# Shaping an antibody against a DUF1659 protein

An arginine sits on a strand of the target, a long, charged side chain beside a patch of phenylalanine, leucine and isoleucine. The target is a DUF1659 domain-containing protein from Paucilactobacillus, and the binder is an antibody Fv.

Target sequence: MNRTFKTAKVQLLMVGEGHDTGINRSFSHVDENATDDQIQKLGALLETITSDKFENATVTSSYRVDKK

Starting design: VH: EVQLVESGGGLVQPGGSLRLSCAASGFTVSSHVMTWVRQAPGKGLEWVSVILTENFKFYADSVKGRFTISRHNSKNTLFLQMNSLRAEDTAVYYCARITRYPRFDVWGQGTTVTVSS VL: DIQMTQSPSSLSASVGDRVTITCRASQSIDNSLNWYQQKPGKAPKLLIFAASRLETGAPSRFSGSGSGTDFTLTISSLQPEDFATYYCQQTLVLSDMTFGQGTKLEIK

Predicted structure:
């Protein structure tokens, strides 16, 4: 079985006025190897351009498994 | 005074390459979200690309794989590398800064790219 | 993909008229909508952000309303300098911040 990376998605949960339970800001087609530090920096950036606080992120990765 | 100035536009043949520059003054490019927007002659605005961080850069489907957004701290300059240019890439290209809410609060004057066969 | 559709594509109005322009998103964008004004040969200028907040320095005759999918830009009393093309833009999806096709306002 060959596993081939297809895509990854990162969802950042942002909380603030008007969305106390949070809204997700989603980013598709991110690098397979996005690190926690890179995601933390993105969250910090989003805090500067929104009124929201970064709570957590969910990373979802998709792979295709082909038979040999 | 916050200002953005684009340069590097010109006439190029299909399949060619150009690199657009966007020089910033009054703020630091590397500490802000930066974006490119284009406008074909007589047409509306089309979002092209954004750099959120060095590791999170995004592109419109129409340019994905052909265009690369980047910036240089020492030059306080945003770049758009455009490869494999097509006639439909003909447009005025604007750079813009993104700030809170978010919104595009500062725009350059634009630089014209013409791709003709 | 969030598609932004403006109505009308163009309109003519007289100085002093109340003008409304609408923008519809193909799915909910909450209040993540901006309005821009563009005059011929010039870069766009931000008027309204977060659906209803007036940008500093924008004239108070401009106002925005709506949330979800339906949004309106209103000019309460049209001035000669307001003839321009107006664009809405969604910023909910930061990886694809699409614009409406524009509304050309002509003053008659």
């Amino acid at each position: 079985m060959n596993r081939t990376f297809k895509t990854a998605k990162v969802q950042l949960l942002m909380v603030g006025e008007g969305h106390d339970t949070g809204i997700n800001r989603s980013f598709s087609h991110v690098d397979e190897n996005a690190t926690d530090d890179q995601i933390q920096k993105l969250g910090a950036l989003l805090e500067t351009i929104t009124s929201d606080k970064f709570e957590n992120a969910t990373v979802t990765s998709s792979y295709r498994v082909d038979k040999k | 005074e916050v200002q953005l100035v684009e340069s590097g536009g010109g006439l190029v043949q299909p399949g060619g390459s150009l690199r657009l520059s966007c020089a910033a003054s009054g703020f630091t490019v590397s500490s802000h979200v930066m974006t490119w927007v284009r406008q074909a002659p007589g047409k509306g605005l089309e979002w092209v690309s954004v750099i959120l961080t060095e590791n999170f850069k995004f592109y419109a489907d129409s340019v994905k794989g052909r265009f690369t957004i980047s910036r240089h701290n020492s030059k306080n300059t945003l770049f758009l590398q455009m490869n494999s240019l097509r006639a439909e890439d003909t447009a005025v290209y604007y750079c813009a800064r993104i700030t809170r809410y978010p919104r595009f609060d500062v725009w350059g004057q634009g630089t014209t790219v013409t791709v003709s066969s | 993909d969030i598609q932004m559709t403006q109505s009308p594509s163009s309109l003519s109005a007289s100085v002093g008229d109340r003008v409304t322009i609408t923008c519809r998103a193909s799915q909910s964008i909450d209040n993540s909508l901006n309005w821009y004004q563009q005059k011929p040969g010039k870069a766009p200028k931000l008027l309204i952000f977060a659906a209803s907040r007036l940008e500093t320095g924008a004239p108070s005759r401009f106002s925005g309303s709506g949330s979800g999918t339906d949004f309106t830009l209103t000019i309460s009393s049209l001035q000669p300098e307001d003839f321009a093309t107006y664009y809405c833009q969604q910023t909910l999806v930061l990886s694809d911040m699409t614009f409406g096709q524009g509304t050309k306002l002509e003053i008659k």

Every structure and every shift in binding here comes from calculation, with no experiment to confirm it. Numbering is sequential along each chain.

At the start, heavy-chain CDR-H2 covers target Phe27, Val30 and the helix around Leu42, while CDR-H3 meets target Ile49. Light-chain CDR-L3 touches target Phe27 and hydrogen-bonds through its backbone to that arginine, Arg25. Each round edits the parent sequence, the best design so far, and only favored edits are carried forward.

## Round 1

What follows from heavy-chain F58L/T99V with light-chain L94Q?

Result: The predicted effect is strongly negative. Heavy-chain Leu58 keeps target Phe27 but loses Val30, and position 99 still only grazes target Ile49. Light-chain Gln94 reaches target Arg25 but puts a polar amide against Phe27. Poorer hydrophobic cover may be the cost, though no edit can be singled out.

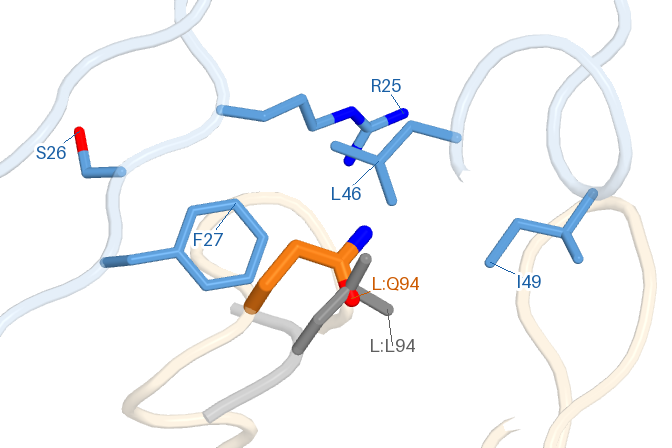
Light-chain L94Q near target Arg25 and Phe27, with the old side chain gray, the new one orange and target residues blue. Here and below, any dashes link polar atoms that lie close in one sampled model; some don't hold up in repeat predictions, and the text doesn't count them.

## Round 2

How does heavy-chain F56Q/P102L fare with light-chain L94E?

Result: The calculation disfavors it. Heavy-chain Phe56 spans target Val30, Gln38, Ile39 and Leu42, whereas glutamine reaches only Leu42. Heavy-chain Leu102 stays on target Ile49. Light-chain Glu94 gains a salt bridge to target Arg25 and a backbone hydrogen bond to Ser26, apparently too little compensation.

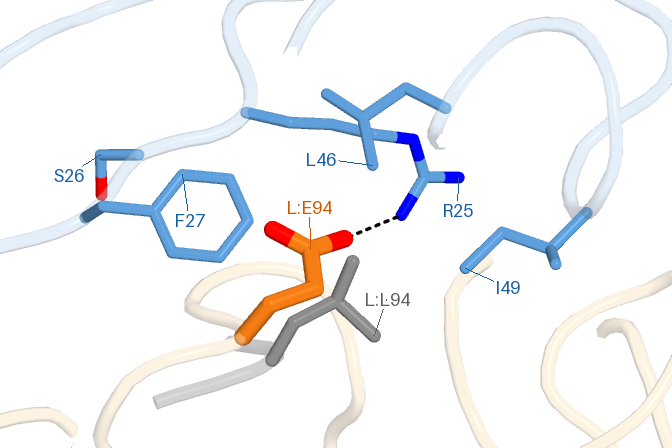
Light-chain L94E near target Arg25, Ser26 and Phe27.

## Round 3

What about heavy-chain N55Q/P102D?

Result: The predicted effect is negative. Heavy-chain Gln55 still lies against target Gln38. Heavy-chain Asp102 trades contact with target Ile49 for a salt bridge to Arg25, which loses its hydrogen bond to light-chain Leu92. The new charge pair may not repay those losses.

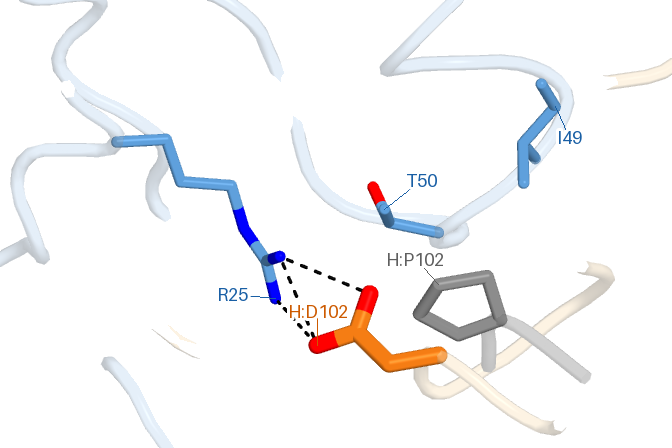
Heavy-chain P102D near target Arg25 and Ile49.

## Round 4

What does heavy-chain R100D/P102I do in CDR-H3?

Result: The prediction is essentially unchanged. Heavy-chain Asp100 gives up the arginine's packing on target Ile49 and hydrogen bond to Ser51. Heavy-chain Ile102 bonds backbone to backbone with target Ile49 and touches Thr50, so gains and losses may cancel.

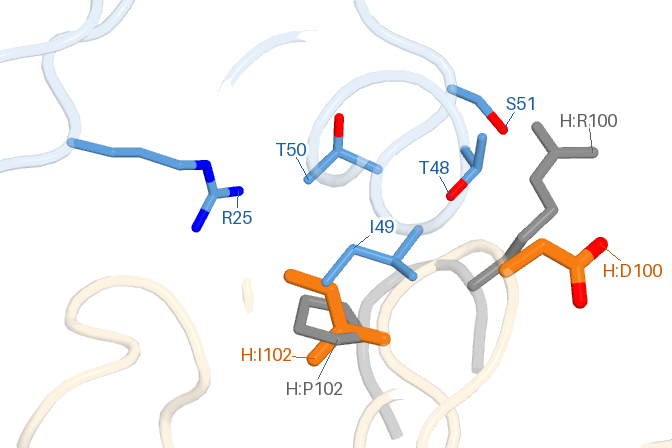
Heavy-chain R100D/P102I near target Ile49, Thr50 and Ser51.

## Round 5

Does heavy-chain F58I with light-chain S32R help or hurt?

Result: The pair is disfavored by the calculation. Heavy-chain Ile58 loses target Val30. In CDR-L1, light-chain Arg32 forms a salt bridge with target Asp52 but comes close to Arg25, which serine only brushed. Like charges plausibly repel, and light-chain Thr91 loses its bond to that target arginine.

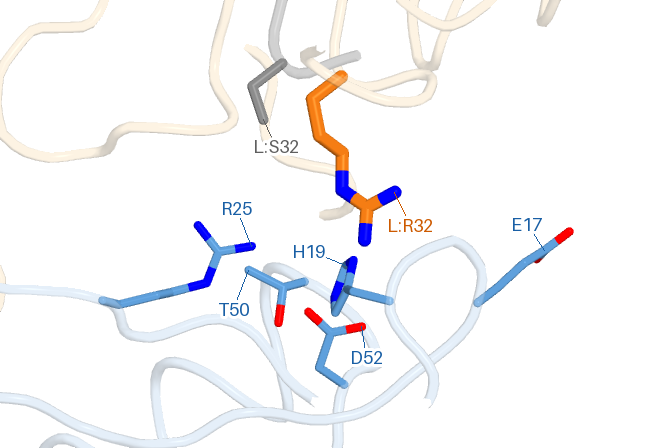
Light-chain S32R near target Arg25 and Asp52.

## Round 6

What should we expect from heavy-chain L52Y/N55A?

Result: The predicted effect is negative. Heavy-chain Tyr52 adds target Leu45 to Phe27 and Leu42, and heavy-chain Ala55 retains target Gln38. However, heavy-chain Thr53 leaves target Leu42, and light-chain Leu92 loses its bond to target Arg25. The larger ring may displace its neighbours.

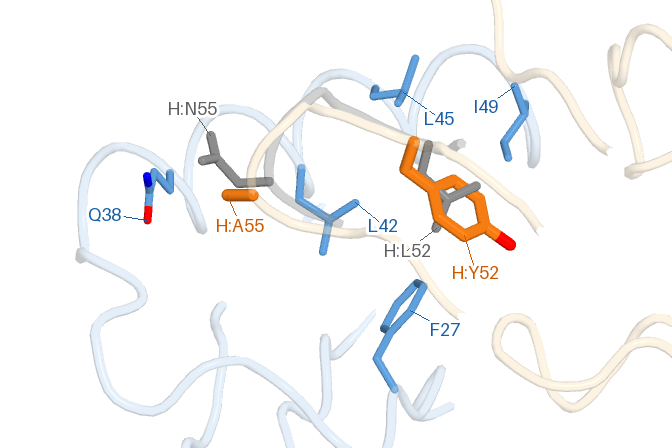
Heavy-chain L52Y/N55A near target Phe27, Gln38 and Leu45.

## Round 7

Where does heavy-chain T53S/R100W lead?

Result: The calculation strongly disfavors it. Lacking threonine's methyl group, heavy-chain Ser53 loses target Leu42. Heavy-chain Trp100 lies against target Ile49 and Thr50 and gains a backbone bond, but drops the hydrogen bond to Ser51. These contacts do not readily explain so large a decline.

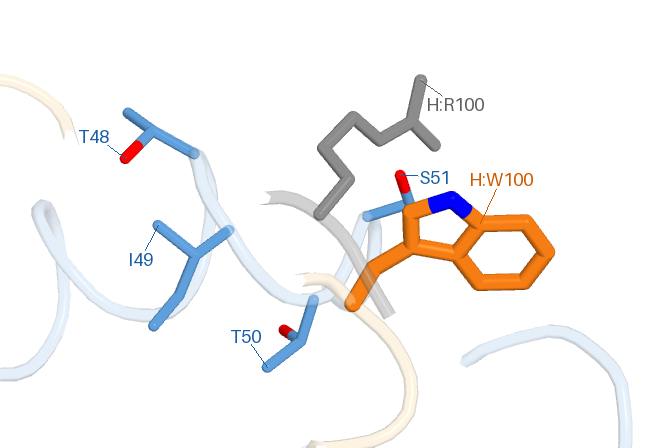
Heavy-chain R100W near target Ile49, Thr50 and Ser51.

## Round 8

How does heavy-chain L52F/Y101H compare with the parent sequence?

Result: Its predicted effect is negative. Heavy-chain His101 preserves the backbone bond to target Ile49. Heavy-chain Phe52 exchanges target Leu42 for Leu45, while its CDR-H2 neighbours lose contacts with target Val30, Gln38 and Leu42. Again, a ring here may unsettle the loop.

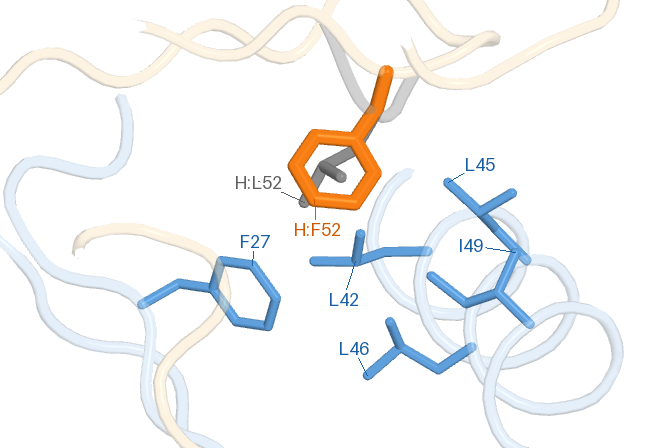
Heavy-chain L52F near target Phe27, Leu42 and Leu45.

## Round 9

What happens with heavy-chain F56L/F58L/R100H?

Result: The set is heavily disfavored by the calculation. The two leucines keep only target Leu42 and Phe27, giving up Val30, Gln38 and Ile39. Heavy-chain His100 bonds to the backbone of target Thr48 instead of to Ser51. Leucine is hydrophobic, but seems to lack the reach of the rings.

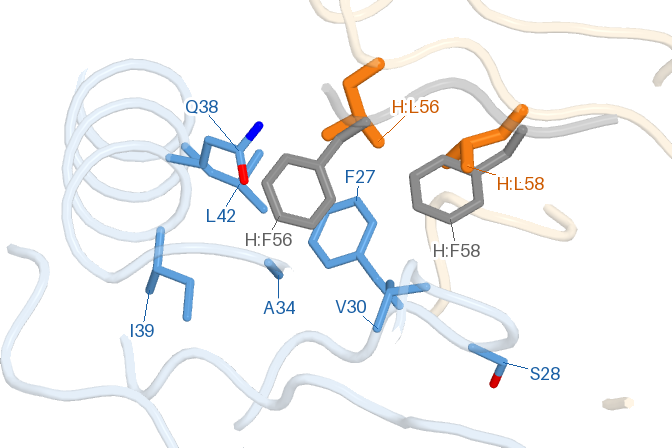
Heavy-chain F56L/F58L near target Phe27, Val30 and Leu42.

## Round 10

And heavy-chain P102T with light-chain N31D/V93E?

Result: The predicted effect is positive, and this becomes the parent sequence. Where proline rested on target Ile49, heavy-chain Thr102 makes a backbone hydrogen bond to it, perhaps using the amide hydrogen that proline lacks. Isoleucine made that bond in round 4 without a net gain, so it may not be the whole explanation. Light-chain Asp31 just grazes target His19, and light-chain Glu93 has no stable contact.

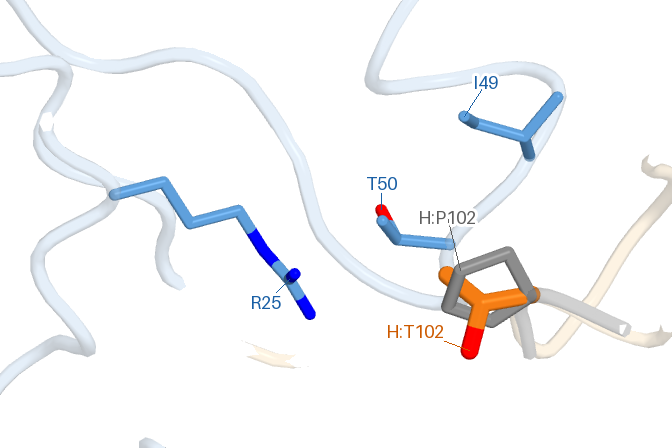
Heavy-chain P102T near target Arg25, Ile49 and Thr50.

## Round 11

What does heavy-chain T99V/R100L change?

Result: The predicted effect is about neutral. Heavy-chain position 99 remains at the margin of target Ile49. Heavy-chain Leu100 settles against target Ile49 and Thr50, which the arginine now only skims, yet the closer contact brings no evident benefit.

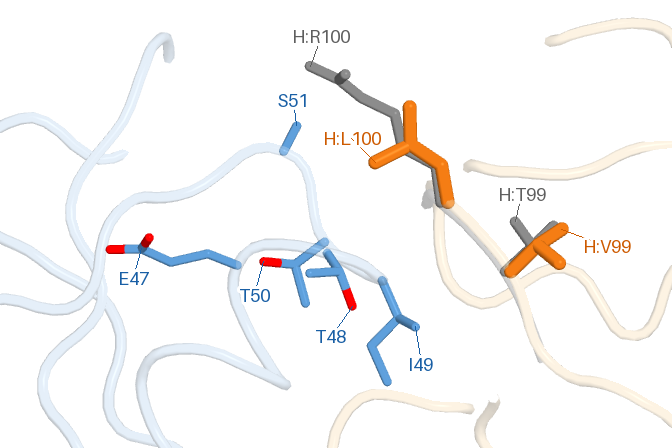
Heavy-chain T99V/R100L near target Ile49 and Thr50.

## Round 12

How does CDR-H2 take heavy-chain T53N/F58Q?

Result: The calculation disfavors the pair. Heavy-chain Asn53 loosens contact with target Leu42 and Leu45. Heavy-chain Gln58 keeps target Phe27 and bonds to the backbone of Ser28, but an amide may be a poorer partner for that ring than phenylalanine is.

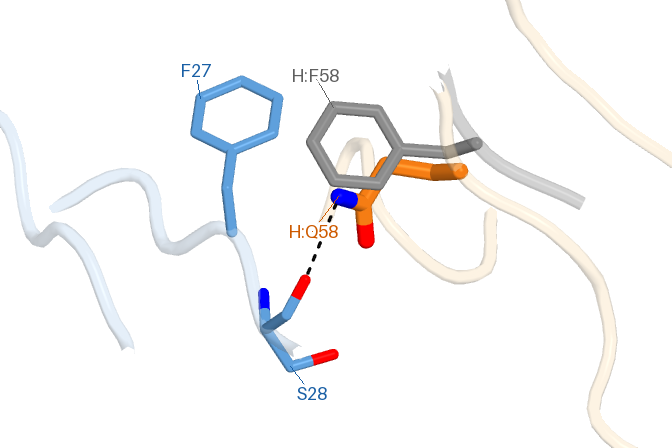
Heavy-chain F58Q near target Phe27 and Ser28.

## Round 13

Which way does heavy-chain N55T/Y101L go?

Result: The predicted effect is negative. Heavy-chain Thr55 adds a hydrogen bond to target Gln38. Heavy-chain Leu101 keeps the backbone bond to target Ile49 but loses tyrosine's contact with Ser51, which may matter more.

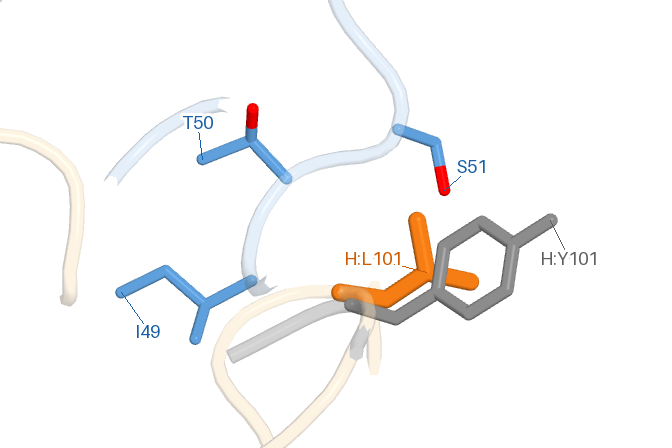
Heavy-chain Y101L near target Ile49 and Ser51.

## Round 14

What comes of heavy-chain N55D/R100L with light-chain D96E?

Result: The calculation shows no clear preference. Heavy-chain Asp55 hydrogen-bonds to target Gln38, and heavy-chain Leu100 meets target Thr50. Light-chain position 96 stays out of contact, while light-chain Leu94 loses target Leu46. These small changes appear to balance.

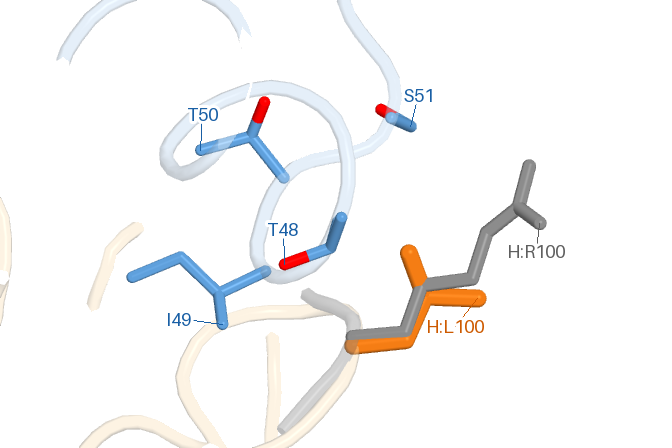
Heavy-chain R100L near target Ile49 and Thr50.

## Round 15

What if heavy-chain T53N comes with light-chain S32V?

Result: The pair is favored by the calculation and enters the parent sequence. Light-chain Val32 rests against target Arg25, plausibly suiting the nonpolar stretch of that side chain. Heavy-chain Asn53 leaves target Leu42 and Leu45, while heavy-chain Leu52, Phe58 and Lys64 pick up target Leu45, Val30 and His29, respectively. Neither edit is tested alone, so the credit cannot be divided.

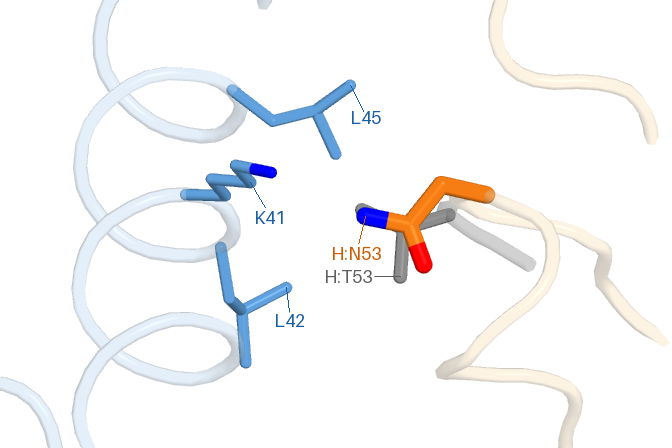
Heavy-chain T53N near target Lys41, Leu42 and Leu45.

## Round 16

How does heavy-chain F56M do with light-chain V32A/L94D?

Result: The predicted effect is sharply negative. Heavy-chain Met56 trades target Ile39 for Lys41, and light-chain Ala32 no longer reaches target Arg25. Light-chain Asp94 gains a salt bridge to target Arg25 and a backbone bond to Ser26. As in round 2, these polar gains seem unable to replace nonpolar packing.

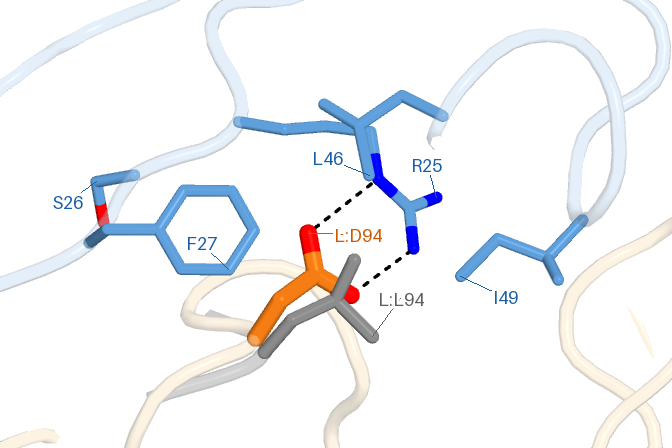
Light-chain L94D near target Arg25, Ser26 and Phe27.

## What this target wants

The best design comes from round 15 and carries heavy-chain T53N/P102T and light-chain N31D/S32V/V93E. The calculation strongly favors it over the start.

Final design: VH: EVQLVESGGGLVQPGGSLRLSCAASGFTVSSHVMTWVRQAPGKGLEWVSVILNENFKFYADSVKGRFTISRHNSKNTLFLQMNSLRAEDTAVYYCARITRYTRFDVWGQGTTVTVSS VL: DIQMTQSPSSLSASVGDRVTITCRASQSIDDVLNWYQQKPGKAPKLLIFAASRLETGAPSRFSGSGSGTDFTLTISSLQPEDFATYYCQQTLELSDMTFGQGTKLEIK

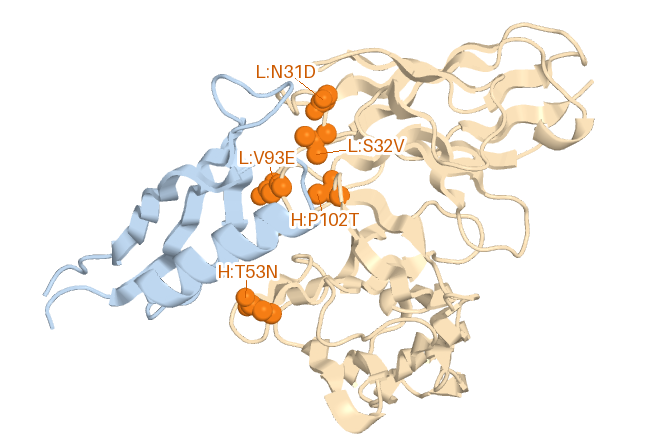
The final complex, with the target pale blue, the binder pale orange and side chains that differ from the start as orange spheres.

The predictions favor hydrophobic cover over target Phe27, Val30, Ile39, Leu42 and Leu45, supplied by phenylalanines at heavy-chain 56 and 58 and leucines at heavy-chain 52 and light-chain 94. At target Ile49, the favored design combines packing from heavy-chain Val33 with backbone hydrogen bonds from heavy-chain Tyr101 and Thr102. It meets target Arg25 with nonpolar light-chain Val32 and Leu92 and a backbone bond from light-chain Thr91.

Because edits always come in groups, the cautions are inferences. The predictions argue against removing either CDR-H2 phenylalanine, placing a ring at heavy-chain 52, replacing heavy-chain Tyr101, making light-chain 94 polar, or setting a positive charge beside target Arg25. Every design that gains a salt bridge to that arginine also gives up packing and is disfavored, so the predictions favor preserving the hydrophobic fit first.